# Editing a nanobody against a BadM/Rrf2 family regulator

The target was a BadM/Rrf2 family transcriptional regulator from Candidatus Magasanikbacteria.

Target sequence: MLQFNKEVDYALQLLLALKSLPEGQLLSLRNFSKGSKISFLFLQRIAFKLKNSGIVKSVKGAQGGYYLAQKPQKITFKNVVDSLEGECVVANCLRAGFCCEKQKTCKVHDVFFNINTKILEYLSAINLGTIANYDK

Starting nanobody, numbered sequentially along the chain: QVQLQESGGGLVQAGGSLRLSCAASGSISSGNIMGWYRQAPGKQRELVAAINSGGETEYANSVKGRFTISRDNAANTVYLQMNSLKPEDTAVYYCNVFDMGPDSPDKEYWGQGTQVTVSS

Structure prediction before any mutation:
Amino acid sequence: MLQFNKEVDYALQLLLALKSLPEGQLLSLRNFSKGSKISFLFLQRIAFKLKNSGIVKSVKGAQGGYYLAQKPQKITFKNVVDSLEGECVVANCLRAGFCCEKQKTCKVHDVFFNINTKILEYLSAINLGTIANYDK
Amino acid sequence: QVQLQESGGGLVQAGGSLRLSCAASGSISSGNIMGWYRQAPGKQRELVAAINSGGETEYANSVKGRFTISRDNAANTVYLQMNSLKPEDTAVYYCNVFDMGPDSPDKEYWGQGTQVTVSS
Repeated sequence: MLQFNKEVDYALQLLLALKSLPEGQLLSLRNFSKGSKISFLFLQRIAFKLKNSGIVKSVKGAQGGYYLAQKPQKITFKNVVDSLEGECVVANCLRAGFCCEKQKTCKVHDVFFNINTKILEYLSAINLGTIANYDK
Repeated sequence: QVQLQESGGGLVQAGGSLRLSCAASGSISSGNIMGWYRQAPGKQRELVAAINSGGETEYANSVKGRFTISRDNAANTVYLQMNSLKPEDTAVYYCNVFDMGPDSPDKEYWGQGTQVTVSS
């Protein structure tokens, strides 16, 4: 099924909240969890993956929290998906390290490769700055 | 390297109980999330329950009220008490540790899995 999972949806909600922070302020995951009704444990996983990918940074401590590590215009939708789901492909035969006996001669593989390339191009063209320009 | 040792699986009649345990050996950060996932034949692996170092929990809707996750932080061990088992709970159950340590990129660990079979 061509569908992004909950992690991507919730990550985008978190990132939009981070984008909306006044300069110098930090976002508490506990407070965001309460307001968004997203599980705190789920947000912990998401925030860690985004931090590990360099999209967000954190400050430890009781008054700590999260902030964007990059300008919104540099955070592409593809970057977010890759940080959460890993390799974004439409078929298993496109994954790095996949071994298929017919891969070099399979014409269906070529069709999937072309579709996947177009999808990745589109995902790279969307960034956090352009998302903020849409009405809800 | 972290290694996960699962135990407690097996065959049980519907309505019965099992307790899974998973001990993590090796070095993990104090900030982590431990949990259980399951995979039935022909289905995707799904979260069953998770618990962080502070004792906060999350459960799949299908197991709420029947399963209880707990942990022993000193022993780096997570437990899943499974009560009122149903045939639909039949799956391979995998232990998972998500290590949120500083400066650590790929810190998700999986056990080899333990079979749980619930007969009607």

Every structure and outcome here was computed, and none rests on a binding measurement.

## 1. p.Ile33Val

Ile33 in the binder's CDR1 rested against target Leu41 and Arg45. Shortening it gave a far poorer predicted binder, so the starting design remained the template. The mutant could not be placed reliably on the target, so lost hydrophobic packing is only a guess at the cause.

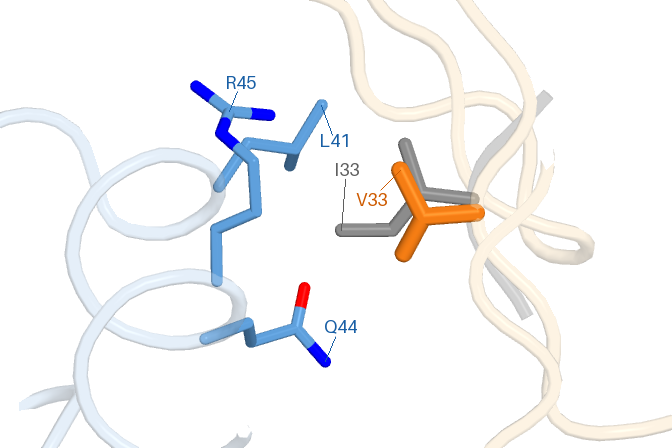
The p.Ile33Val edit, with the old side chain gray, the new one orange, and target Leu41, Gln44 and Arg45 blue. Throughout, dashed lines are the polar contacts of just the one model drawn; the text goes by what most predictions agree on, which may be fewer bonds.

## 2. p.Asn52Ser

In CDR2, binder Asn52 touched target Leu41 and hydrogen-bonded to target Gln44. The mutant came out far behind in the prediction. It yielded no trustworthy pose, but serine may be too short to replace the amide's hydrogen bond.

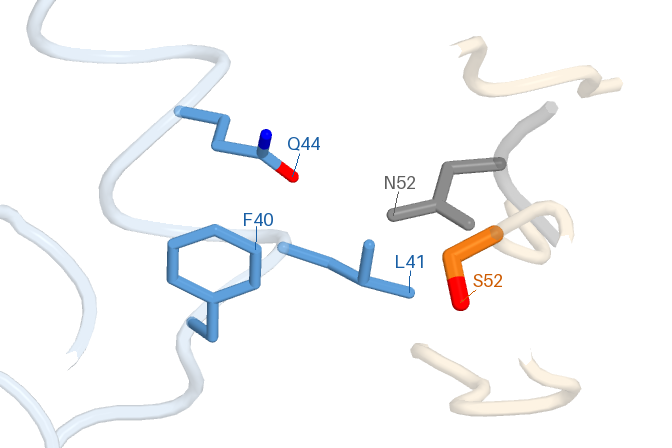
The p.Asn52Ser edit with target Phe40, Leu41 and Gln44.

## 3. p.Glu56Lys

Binder Glu56 formed a salt bridge with target Arg30 and lay against Phe40. Reversing its charge made a poorer predicted binder. The pose was uncertain, though lysine would be expected to repel the arginine.

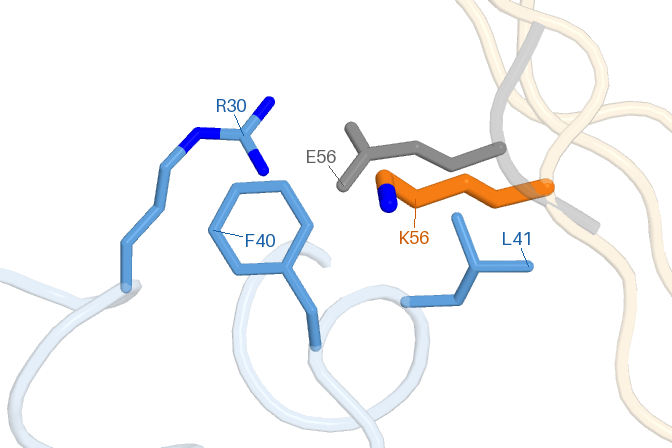
The p.Glu56Lys edit with target Arg30, Phe40 and Leu41.

## 4. p.Phe98Ile

Phe98 in CDR3 contacted target Arg45, Phe48 and Lys49. This mutant came out far ahead in the prediction and became the template.

Ile98 kept only the Phe48 contact, and the nanobody shifted. Target Arg45 traded its salt bridge with binder Glu108 for one with Glu58, while Glu108 settled against target Phe48. Binder Asp106 paired with target Lys51, and binder Met100 left target Gln44. Removing the bulky ring probably allowed a seating in which the charges matched better.

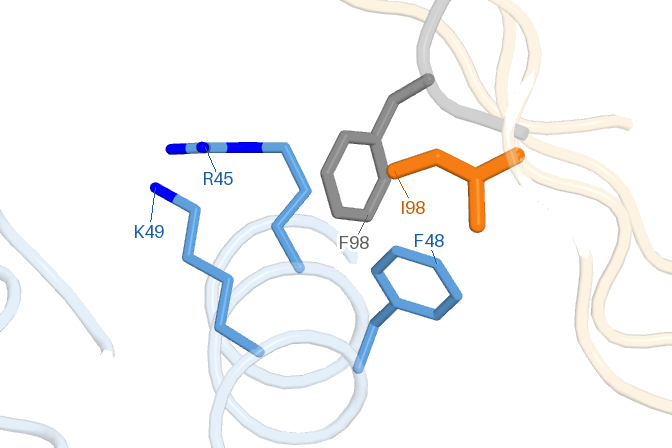
The p.Phe98Ile edit with target Arg45, Phe48 and Lys49.

## 5. p.Glu108Gln

Binder Glu108 now leaned on target Phe48. The prediction hardly moved with the amide, and the template was kept. Glutamine made the same contact, suggesting that charge mattered little here in the shifted pose.

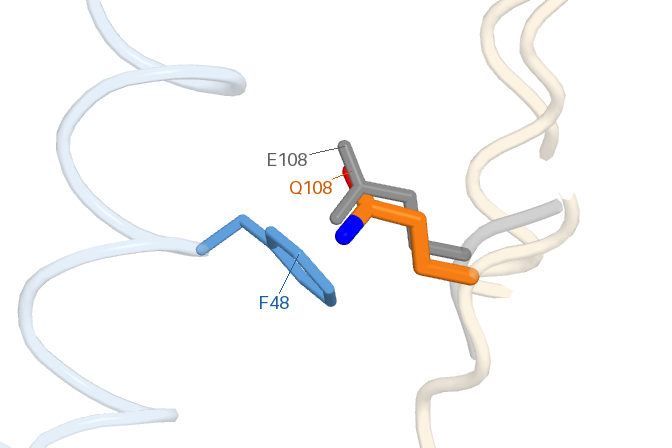
The p.Glu108Gln edit with target Phe48.

## 6. p.Glu58Val

Binder Glu58 lay against target Leu41 and Phe42 while pairing with Arg45. The valine mutant was a poorer predicted binder. Val58 reached only Leu41, and although binder Tyr37 gained a hydrogen bond to target Arg45, that apparently did not replace the lost packing and salt bridge.

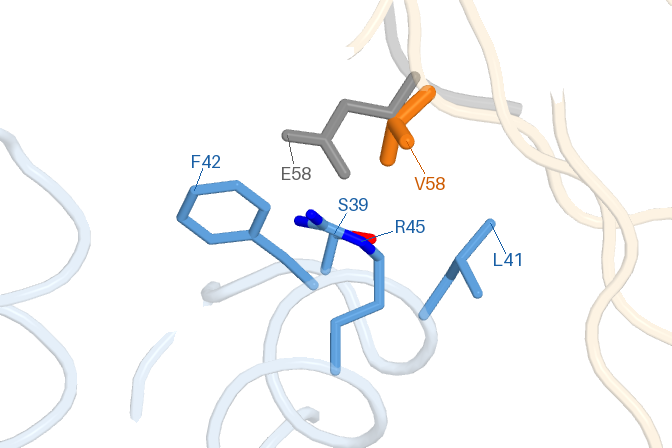
The p.Glu58Val edit with target Ser39, Leu41, Phe42 and Arg45.

## 7. p.Ser104Gly

Binder Ser104 only grazed target Lys60. The mutant finished about level in the prediction and was not adopted. Glycine's contact was equally faint, so the hydroxyl seemed to contribute little.

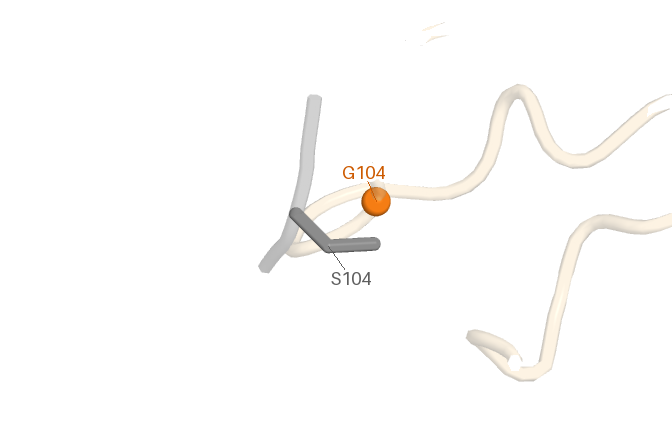
The p.Ser104Gly edit, with no target residue near enough to draw.

## 8. p.Ile98Arg

Binder Ile98 sat against target Phe48. With arginine there, the design fell behind in the prediction. Arg98 still reached Phe48 but brought a positive charge close to target Arg45, making repulsion the likely cost.

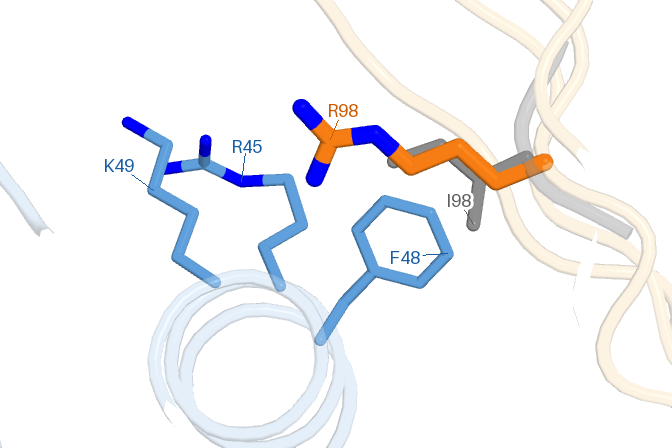
The p.Ile98Arg edit with target Arg45, Phe48 and Lys49.

## 9. p.Asp106Gln

Binder Asp106 touched target Phe48 and Lys51 and formed salt bridges with Lys51 and Lys60. Predicted binding was essentially unchanged, and the template kept aspartate.

Gln106 lost both bridges but retained the packing and made a backbone hydrogen bond with target Asn52. Binder Pro105 also met that asparagine, and binder Met100 regained target Gln44. These additions may have offset the lost charge pairs.

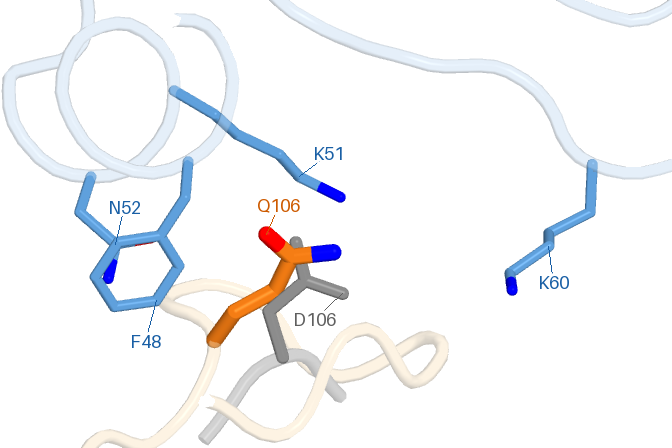
The p.Asp106Gln edit with target Phe48, Lys51, Asn52 and Lys60.

## 10. p.Asn52Ser + p.Glu58Asp

Both binder residues touched target Leu41, with Asn52 also engaging the target's Gln44, and Glu58 its Phe42 and Arg45. Shortening both produced a far poorer predicted binder. The hydrogen bond and salt bridge disappeared, leaving only glancing contacts. Aspartate seemed to lack the reach for Arg45, though its share is unclear because the serine edit alone had been very costly in the starting design.

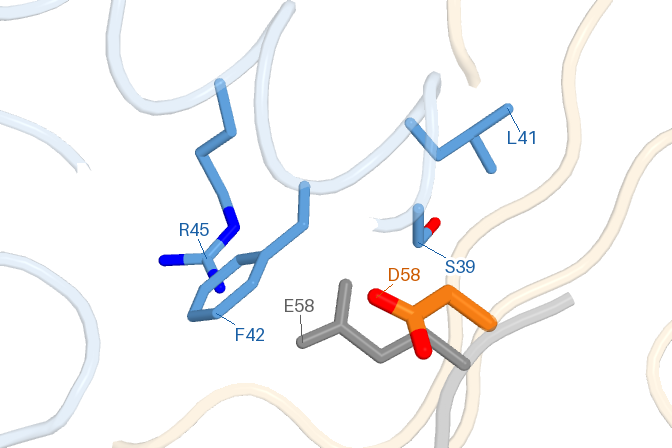
The p.Glu58Asp edit with target Ser39, Leu41, Phe42 and Arg45.

## 11. p.Asn52Lys + p.Glu108Gly

Binder Asn52 engaged target Leu41 and Gln44, while binder Glu108 met target Phe48. The prediction put this mutant far behind the template. No dependable pose emerged. Lysine may have fitted the asparagine's site badly, and glycine offered no side chain to pack, but the effects could not be separated.

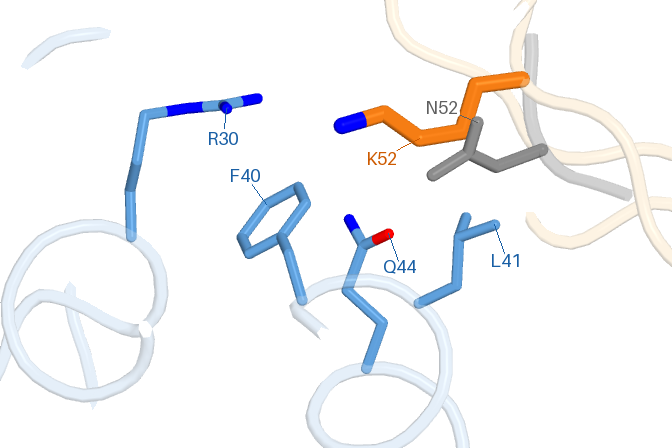
The p.Asn52Lys edit with target Arg30, Phe40, Leu41 and Gln44.

## 12. p.Ile33Phe + p.Ala50Asp

Binder Ile33 contacted target Leu41 and Gln44, and Ala50 in CDR2 brushed target Leu41 and Arg45. The double mutant was a much poorer predicted binder.

Phe33 kept isoleucine's partners and added Arg45. Asp50 pressed against Leu41 and paired with Arg45, while binder Glu58 lost its own bridge to that arginine. The new contacts may have displaced a better arrangement, although neither edit can be blamed alone.

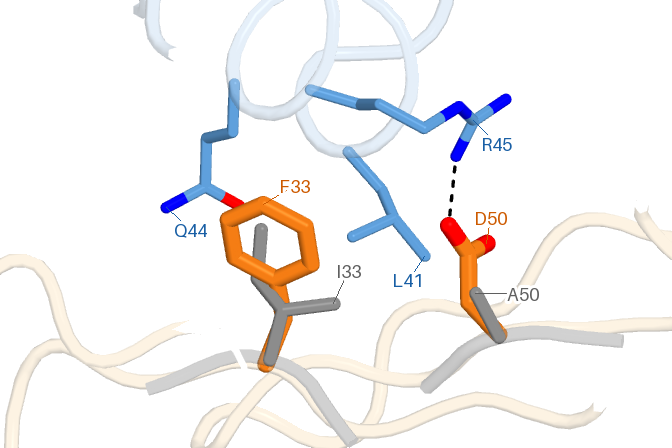
The p.Ile33Phe + p.Ala50Asp edits with target Leu41, Gln44 and Arg45.

## 13. p.Met100Phe + p.Gly101Pro

In CDR3, Met100 rested on target Phe48, and Gly101 made a backbone hydrogen bond to target Lys60. The pair came out ahead in the prediction, and both edits joined Ile98 in the template.

Phe100 only skimmed target Gln44, Phe48 and Lys60, and Pro101 kept the backbone bond, so these contacts do not explain the gain. Proline may have steadied the loop, but neither edit was tried alone.

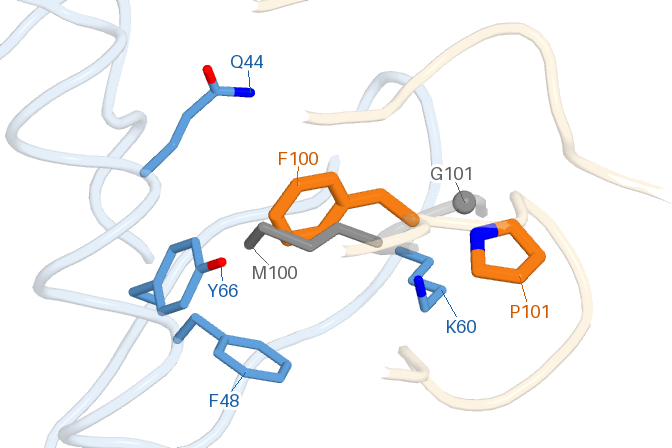
The p.Met100Phe + p.Gly101Pro edits with target Gln44, Phe48, Lys60 and Tyr66.

## 14. p.Pro101Phe + p.Pro102Leu

Binder Pro101 hydrogen-bonded through its backbone to target Lys60, which binder Pro102 lightly touched. Replacing both gave a poorer predicted binder.

The Phe101 backbone bonded to target Lys51 instead, Leu102 met target Val59 and Lys60, and binder Asp106 gained packing against Lys51. However, Lys60 lost its bonds to binder Ser104 and Asp106, and the binder's framework Gln44 parted from target Arg95. One or both prolines had probably held the loop in shape.

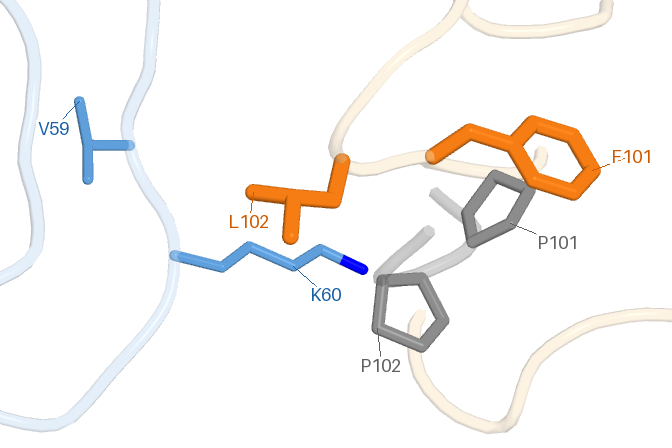
The p.Pro101Phe + p.Pro102Leu edits with target Val59 and Lys60, the old binder overlaid on the new pose.

## 15. p.Pro102Glu + p.Ser104Gly

Binder Pro102 grazed target Lys60, to which binder Ser104 now made a backbone hydrogen bond. The mutant roughly tied in the prediction and was not kept. Glu102 hydrogen-bonded to the backbone of target Gly61, and Gly104 preserved the Lys60 bond. Proline therefore seemed dispensable at 102, at least in this combination.

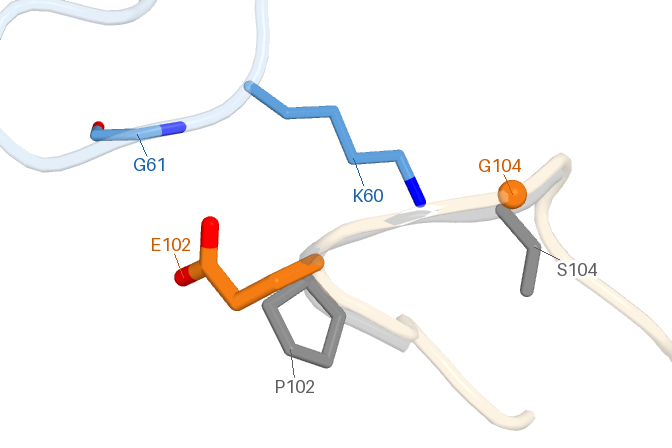
The p.Pro102Glu + p.Ser104Gly edits with target Lys60 and Gly61.

## 16. p.Lys107Ala

Lys107 in CDR3 had no consistent partner on the target. Trimming it left predicted binding about the same, and the template stood. Alanine found no partner either, which likely explains the indifference.

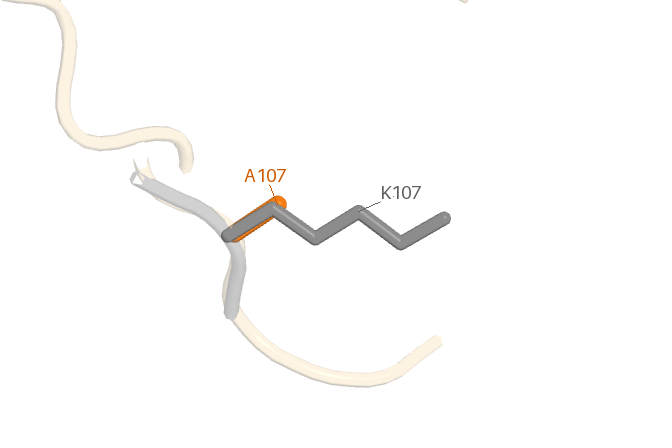
The p.Lys107Ala edit, with no target residue near enough to draw.

## 17. p.Ser104Gly

This edit returned on a template where binder Ser104 hydrogen-bonded to target Lys60. Again the prediction was about level, and serine stayed. Glycine kept the bond, presumably because it required only the backbone.

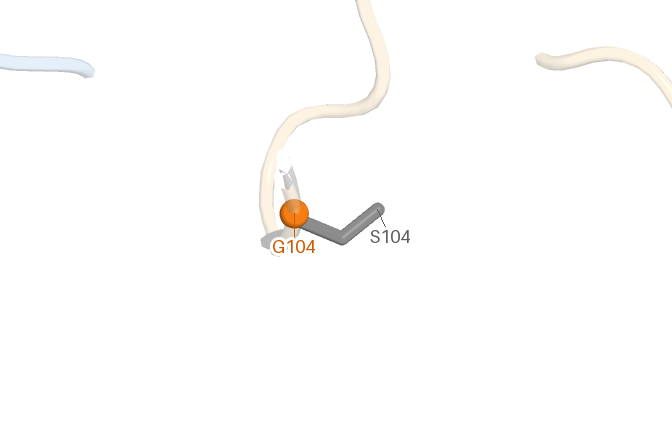
The p.Ser104Gly edit, with no target residue within drawing range.

## 18. p.Pro101Glu + p.Pro102Tyr

Target Lys60 had a backbone hydrogen bond from binder Pro101 and a faint contact with Pro102. This mutant came out behind in the prediction.

Tyr102 lay against Lys60, but Glu101 made no lasting contact. As in mutant 14, binder Ser104 and Asp106 lost their bonds to Lys60, and binder Gln44 left target Arg95. The repeated pattern suggests that loop shape mattered more than added packing.

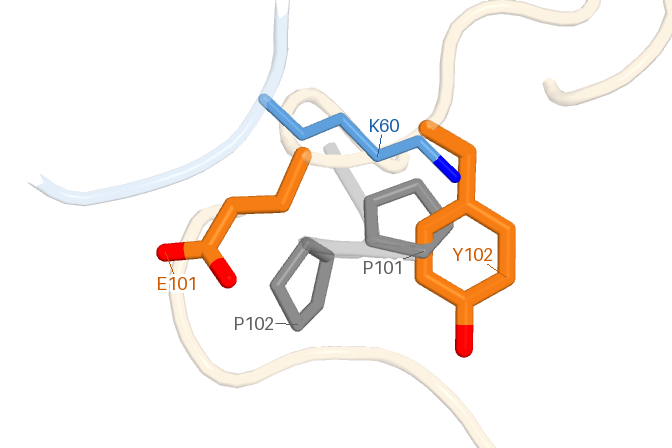
The p.Pro101Glu + p.Pro102Tyr edits with target Lys60, the old binder overlaid on the new pose.

## What the predictions favored

The best design was mutant 13, carrying p.Phe98Ile + p.Met100Phe + p.Gly101Pro. It was a far better predicted binder than the start, with an interface modelled at moderate confidence.

Final sequence: QVQLQESGGGLVQAGGSLRLSCAASGSISSGNIMGWYRQAPGKQRELVAAINSGGETEYANSVKGRFTISRDNAANTVYLQMNSLKPEDTAVYYCNVIDFPPDSPDKEYWGQGTQVTVSS

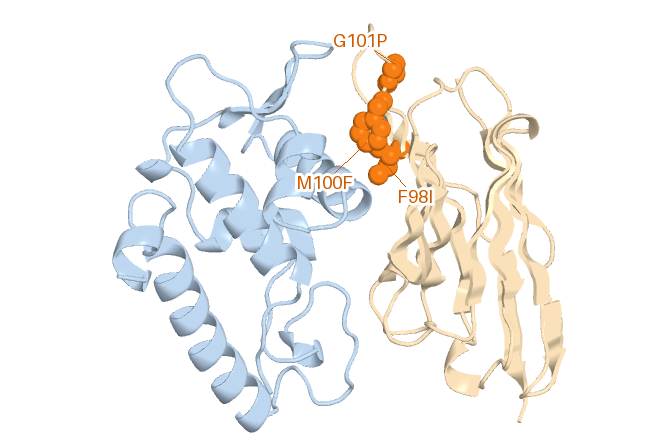
The final complex, with the target pale blue, the binder pale orange, and side chains that differ from the start as orange spheres.

Around target Leu41, the predictions favored hydrophobic Ile33 in the binder and the amide of binder Asn52 for bonding to target Gln44. They also favored long acidic side chains at binder positions 56 and 58, paired with target Arg30 and Arg45 respectively.

In CDR3, they favored compact, uncharged Ile98 against target Phe48, and Phe100 with Pro101 in a loop that offered its backbone to target Lys60. Binder positions 106 and 108 also contacted Phe48 and accepted either their acid or glutamine, while the side chains at 104 and 107 mattered little.

The predictions argued against shortening binder residues 33, 52 or 58, placing positive charge near the target's Arg30 or Arg45, and adding bulky side chains or new charge pairs at the expense of existing bonds to its Arg45 and Lys60.